The binder covers a patch of a Flexivirga ribonuclease built mostly from loops, with a glutamate and an arginine contributed by strands. It is a largely polar surface, where charged side chains lie among threonines, asparagines and a few aromatic rings. All structures and binding effects described here are predicted by computation, and none has been measured.

The target sequence is: MKTLLPRLGYTIAAASLVAGVGIAGAEAPARAAGTLPSCALSSLPPEATTTANLIKQGGPFPYPNNDGVVFQNREGILPQQAASYYHEYTVKTPNSTTRGARRIVTGGTPLTSPPNWYYTGDHYASFCKITGV

The starting design, a 92-residue minibinder, is: EEEESDAGLSPAERKARRQKELLFKASDAIDEYAIARRKGEDASKELKELRKAMEAYFKEKGVPLSKMEELLKALETGEISRPQMYIILRAL

Predicted structure:
């Protein structure tokens, strides 16, 4: 049981920094606060490129009930945006009978050419901003 | 066919592979349930599949099913989100 915290684990690490005050002495954070790391599409599993191409084509998607649905971003790991701004798409994991943990999340419109692209390999626990799309 | 490839794995490696498979099956079922709920549809079928998948995972991890029920209720009421549920399930 030891791993299931009743409540305290509720506050996922992501939001902890904005205390705002006394970033005292730490001059470096000016650029890093709230910034996601970048990841080149070419550095991701090749299935990410397959998914990116399907998004640009507008489908058809291999998981039509799951691909293209709104991603709610309730933890705020991605930048805060209006409802429906983010949409998620499956990145296949080879040799898996499940959809696995890999996703592309897009932000903005049009859906076939969105301005923002994000990748998660750990089921939305962390993201990187895709470059080279 | 993936089952056939277990022949070269140690007992600990087979257990870890089984746990990962069950975790991902539970994660798929969570996604289906959440999508059905967001559409405002009757999600009873999706919830039944989710319970079955989570039950298998919890039994494999040796975690009481009473904890599973607490988590399912928290997910249903929105007290926890999908990413929070995935983090919790991984930590079992």

The binder meets the target mainly through its second helix, its fifth helix and the loop just before the fifth. Each candidate is made from the best design so far, called the parent, and is compared with it.

The first candidate has asparagine in place of the binder's Arg82, and predicted binding is weaker. In the parent, this arginine of the fifth helix forms a salt bridge with the target's Glu88. The candidate has no reliable modelled pose, but a short, neutral asparagine probably cannot replace that pairing. Arg82 stays.

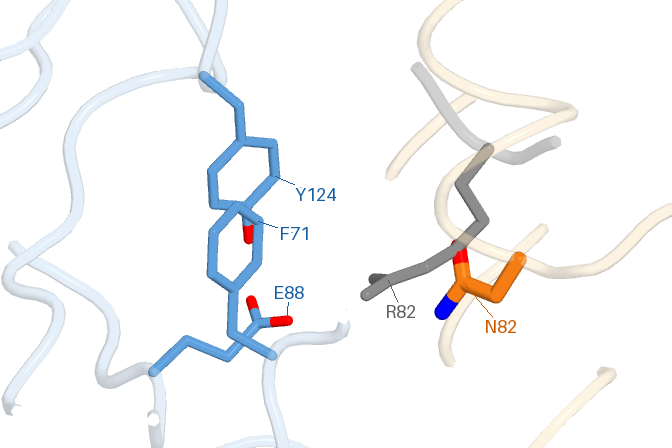
Asparagine in place of Arg82 near the target's Phe71, Glu88 and Tyr124, with the old side chain gray, the new one orange and target residues blue. Only one of the repeated predictions is pictured each time, with dashes for its possible hydrogen bonds; the description keeps to bonds found in a majority of the models.

With aspartate in place of Phe24, the design comes out behind in the prediction. The parent's ring, on the second helix, rests against the target's Thr98, Gly100 and Ala101. The candidate's placement is uncertain. Aspartate offers little surface to such small, uncharged residues, and burying its charge there is likely to be costly.

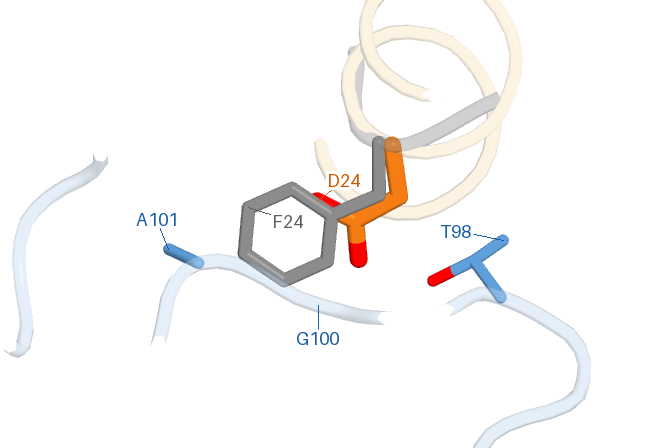
Aspartate in place of Phe24, laid onto the parent's pose beside the target's Thr98, Gly100 and Ala101.

Phenylalanine in place of Asp28 makes predicted affinity far lower. One turn along from Phe24, the aspartate lies against the target's Thr98 and Arg99 and hydrogen-bonds to the Arg99 backbone. A bulky ring cannot make that bond, which may be why no convincing complex emerges.

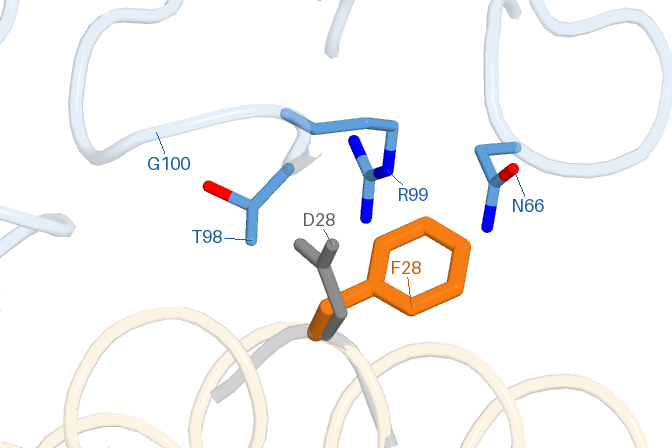
Phenylalanine in place of Asp28, laid onto the parent's pose near the target's Asn66, Thr98, Arg99 and Gly100.

Serine in place of Asp28 also comes out far behind in the prediction, again without a dependable pose. Serine is small and can form hydrogen bonds, so bulk alone cannot explain both losses. The Arg99 backbone appears to need the reach or the negative charge of aspartate.

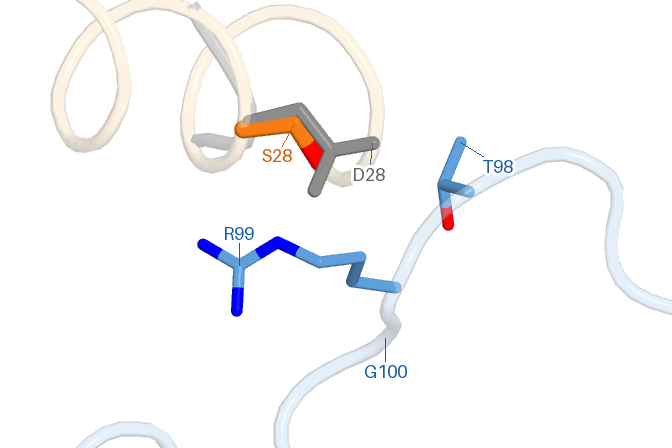
Serine in place of Asp28, laid onto the parent's pose by the target's Thr98, Arg99 and Gly100.

The next candidate combines serine in place of Lys25 with tyrosine in place of Gln84, and its predicted binding is weaker. In the parent, Lys25 leans on the target's Thr98, while Gln84, on the fifth helix, only grazes Glu75. Shortening the first could remove packing and enlarging the second could crowd the interface. With the pose unresolved and both changed together, neither can be singled out, and both are dropped.

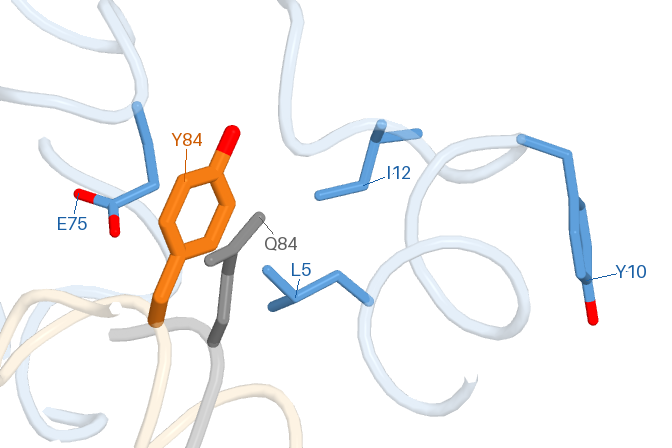
Tyrosine in place of Gln84, with the target's Leu5, Tyr10, Ile12 and Glu75.

Predicted affinity is much lower with arginine in place of Glu32. The glutamate, on the second helix, hydrogen-bonds to the target's Asn66. The candidate cannot be placed with confidence. Arginine is longer and reverses the charge, which may suit neither Asn66 nor a helix face that also meets the target's Arg99 and Arg103.

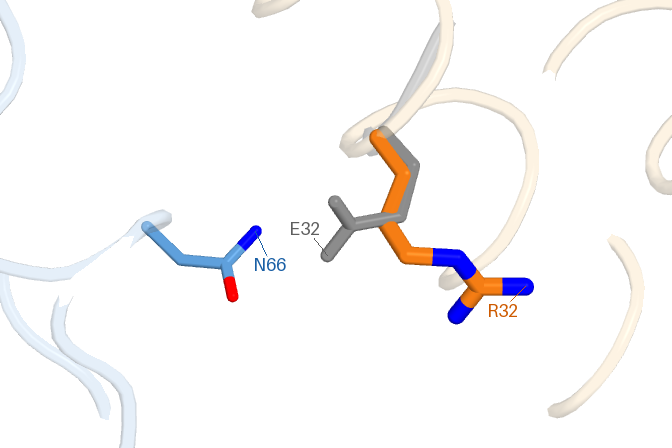
Arginine in place of Glu32, laid onto the parent's pose next to the target's Asn66.

With aspartate in place of Glu32, predicted binding is stronger. The hydrogen bond to Asn66 remains, as does the negative charge. Aspartate is shorter by a methylene group, so it may give up less freedom in making the same bond. This candidate becomes the parent.

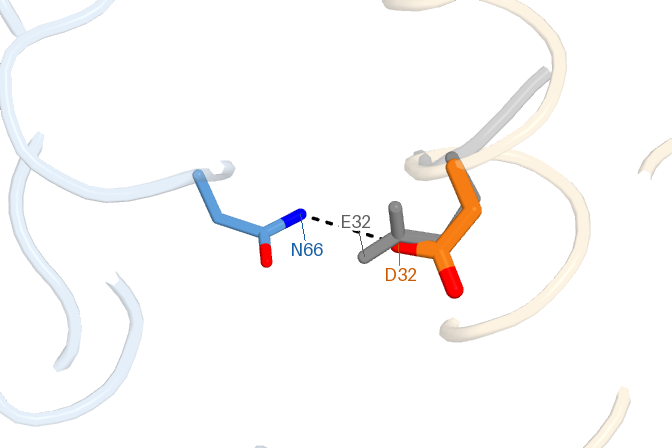
Aspartate in place of Glu32, next to the target's Asn66.

Tyrosine in place of Phe24, together with arginine in place of Lys25, leaves predicted affinity about level. The pose shifts, yet tyrosine covers Thr98, Gly100 and Ala101 as phenylalanine does. Arg25 only brushes the target's Thr97 and Thr98, whereas the lysine packs against Thr98. Each mutation preserves the residue's general character, although opposing effects could be cancelling. The parent is retained.

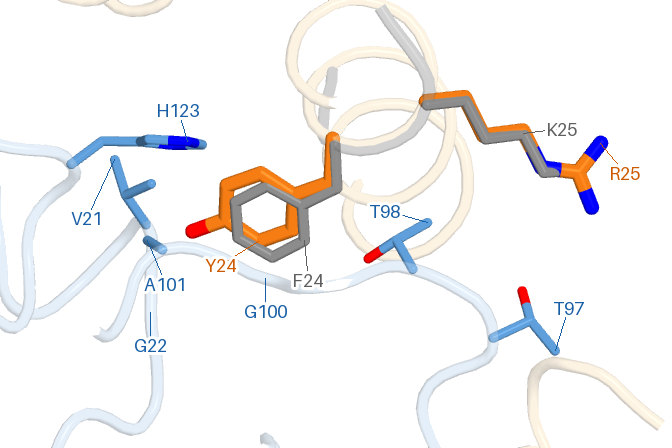
Tyrosine in place of Phe24 and arginine in place of Lys25 near the target's Thr97, Thr98, Gly100 and Ala101, with the parent laid onto the new pose.

Histidine in place of Asp31 puts the design far behind in the prediction. From the second helix, the parent's aspartate forms salt bridges with the target's Arg99 and Arg103. No trustworthy pose is found for the candidate. A larger, mostly neutral ring would presumably leave those arginines without their countercharge.

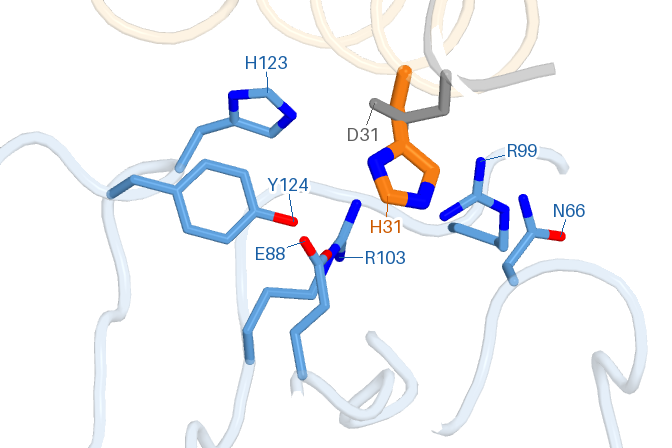
Histidine in place of Asp31, among target residues including Arg99, Arg103 and His123.

When proline stands in place of Asp28, predicted binding is far weaker and the binder's position is left in doubt. Proline cannot reproduce the side-chain hydrogen bond to the Arg99 backbone, and it may also distort the helix. Asp28 remains.

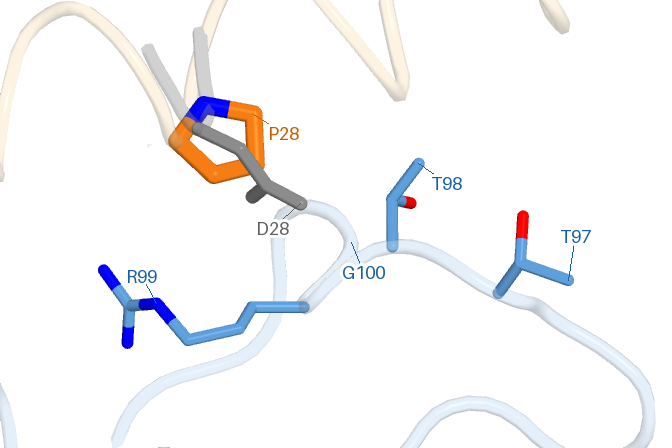
Proline in place of Asp28, laid onto the parent's pose along the target's Thr97, Thr98, Arg99 and Gly100.

Lysine in place of Glu79 comes out ahead in the prediction. This position lies in the loop before the fifth helix, and neither residue makes a lasting contact with the target, so the contacts do not explain the gain. An effect on the loop or on longer-range electrostatics is possible. Lys79 is carried forward.

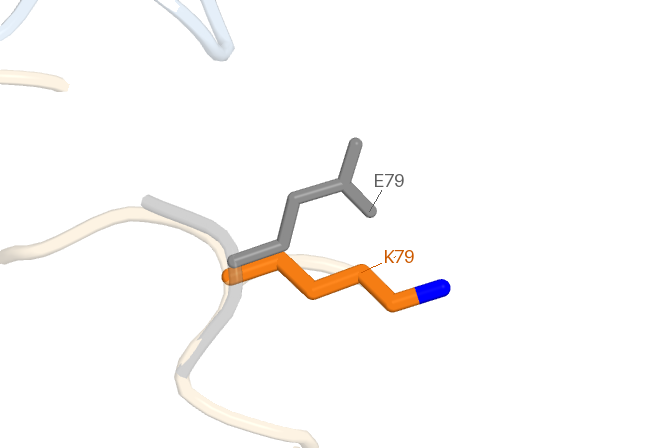
Lysine in place of Glu79, with the parent laid onto the new pose and no target residue near enough to draw.

Predicted affinity is higher with valine in place of Pro83. Both residues sit early in the fifth helix and pack against the target's Glu75 and Tyr124. The pose shifts, and the binder's Asp28 and Asp31 lose their packing against Arg99. The gain therefore has no obvious source in the contacts, though a branched side chain and a less constrained backbone may let the helix settle better. Val83 joins the parent.

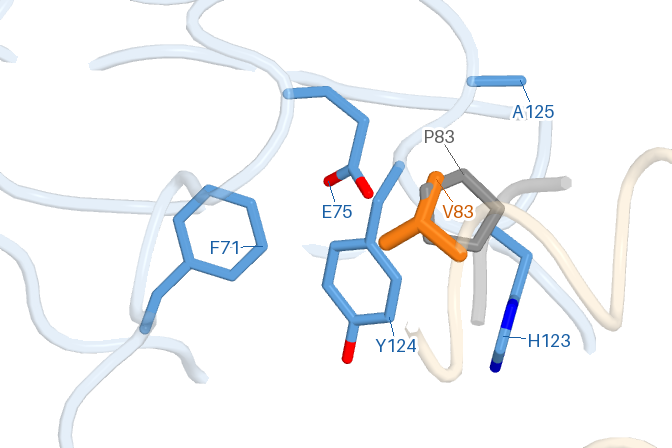
Valine in place of Pro83, near the target's Phe71, Glu75, His123, Tyr124 and Ala125.

Phenylalanine in place of Tyr86 makes little difference to predicted binding. The parent's tyrosine, on the fifth helix, lies against the target's Asp122 and His123, while phenylalanine keeps only His123. Elsewhere, the binder's Ser27 trades packing on His123 for a hydrogen bond, and Asp28 regains its packing on Arg99. The tyrosine hydroxyl seems dispensable, but removing it brings no advantage and Tyr86 stays.

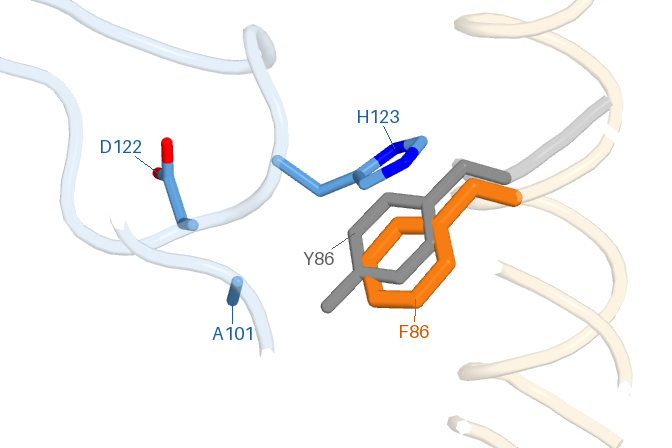
Phenylalanine in place of Tyr86, beside the target's Ala101, Asp122 and His123.

With histidine in place of Phe24 and alanine in place of Leu50, the candidate comes out ahead in the prediction. Histidine keeps a flat ring against Thr98, Gly100 and Ala101, while position 50, in the third helix, has no persistent target contact before or after. As the pose shifts, Ser27 gains a hydrogen bond to His123 and Asp28 packs on Arg99. The binder's Arg38 loses its packing on the target's Val70, and Arg82 loses a hydrogen bond to Tyr124. The benefit cannot be assigned to either mutation alone, and both pass into the parent.

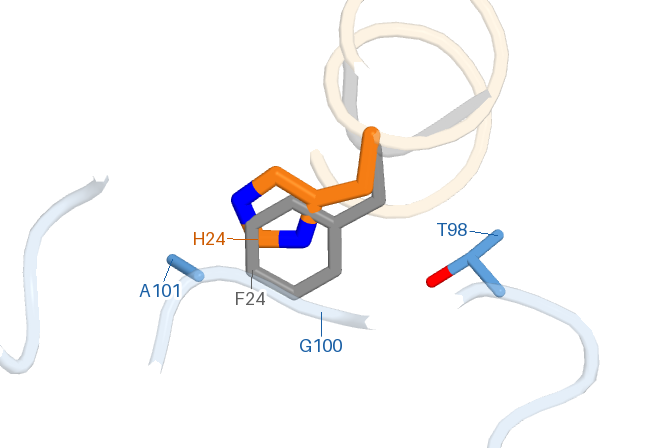
Histidine in place of Phe24 by the target's Thr98, Gly100 and Ala101, with the parent laid onto the new pose.

Glutamine in place of Arg82 lowers predicted affinity. The arginine pairs with Glu88 and lies against Tyr124, whereas glutamine makes only a glancing contact with His123. Taken with the asparagine result, this suggests that a neutral amide cannot stand in for a long, positively charged side chain here. Arg82 is kept.

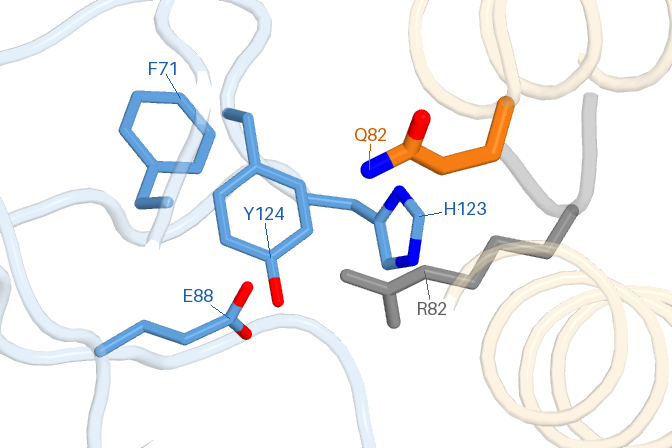
Glutamine in place of Arg82, with the target's Phe71, Glu88, His123 and Tyr124.

For arginine in place of Asp28, predicted binding is much weaker. The parent's aspartate still hydrogen-bonds to the Arg99 backbone, and the candidate yields no credible arrangement. Arginine would bring bulk and positive charge close to Arg99. Like phenylalanine, serine and proline, it lacks the compact carboxylate that this site seems to prefer.

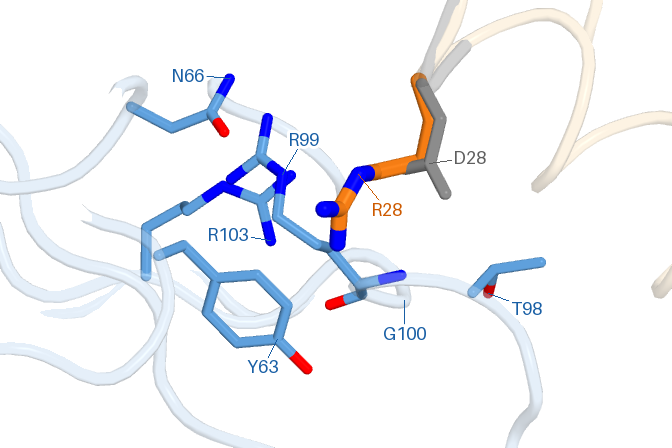
Arginine in place of Asp28, laid onto the parent's pose near target residues including Thr98, Arg99 and Arg103.

Asparagine in place of Tyr86 comes out far behind in the prediction. It still touches His123 and adds hydrogen bonds to the backbones of Asp122 and His123. In the shifted pose, Arg38 bonds to the target's Gln72, Arg82 bonds to Tyr124 and Val83 meets Phe71. However, His24 leaves Gly100, Ser27 loses its bond to His123, and the binder's Arg90 loses its salt bridge with Asp122. Since phenylalanine is tolerated, the likely explanation is that an aromatic ring seats this part of the interface in a way the new hydrogen bonds cannot. The parent stands.

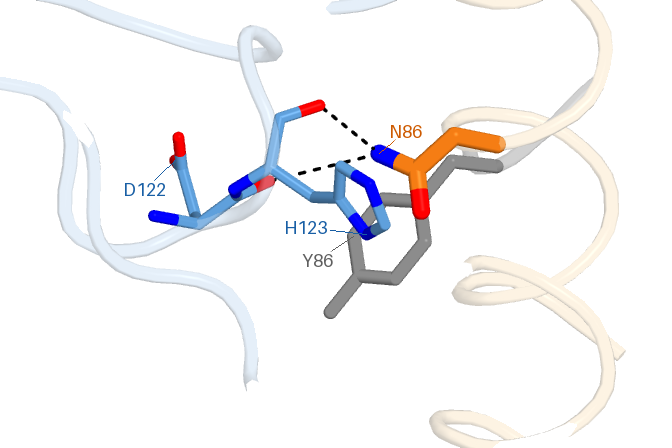
Asparagine in place of Tyr86 by the target's Asp122 and His123, with the parent laid onto the new pose.

The best design overall carries His24, Asp32, Ala50, Lys79 and Val83. Its predicted binding is far stronger than that of the starting design, and its interface is modelled with confidence.

Its sequence is: EEEESDAGLSPAERKARRQKELLHKASDAIDDYAIARRKGEDASKELKEARKAMEAYFKEKGVPLSKMEELLKALETGKISRVQMYIILRAL

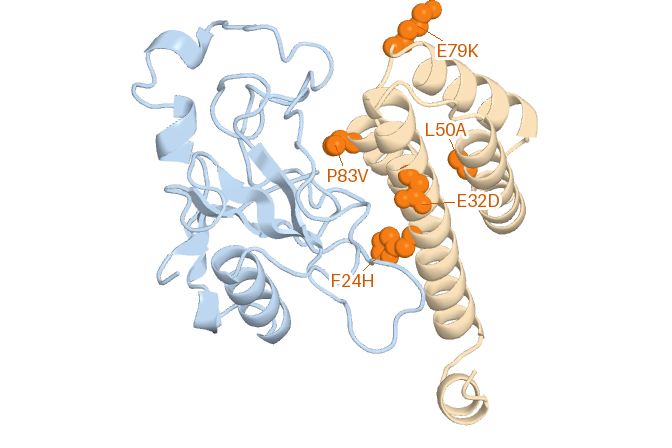
The whole final complex, with the target pale blue, the binder pale orange and side chains that differ from the start as orange spheres.

Against this target, the predictions favor a binder with short acidic side chains along its second helix: Asp28 for the Arg99 backbone, Asp31 for Arg99 and Arg103, and Asp32 for Asn66. Position 24 suits a flat ring over Thr98, Gly100 and Ala101, with histidine appearing in the best design. On the fifth helix, they favor arginine at 82 to reach Glu88, valine at 83 against Glu75 and Tyr124, and an aromatic ring at 86 against His123. Ser27 and Arg90 add modelled links to the target's His123 and Asp122, though neither is varied here. Away from the contacts, lysine is preferred to glutamate at 79.

The predictions argue against replacing Asp28 or Asp31, and against arginine at 32, aspartate at 24 or a neutral amide at 82. They also disfavor exchanging the ring at 86 for a small polar side chain, even one that makes new hydrogen bonds.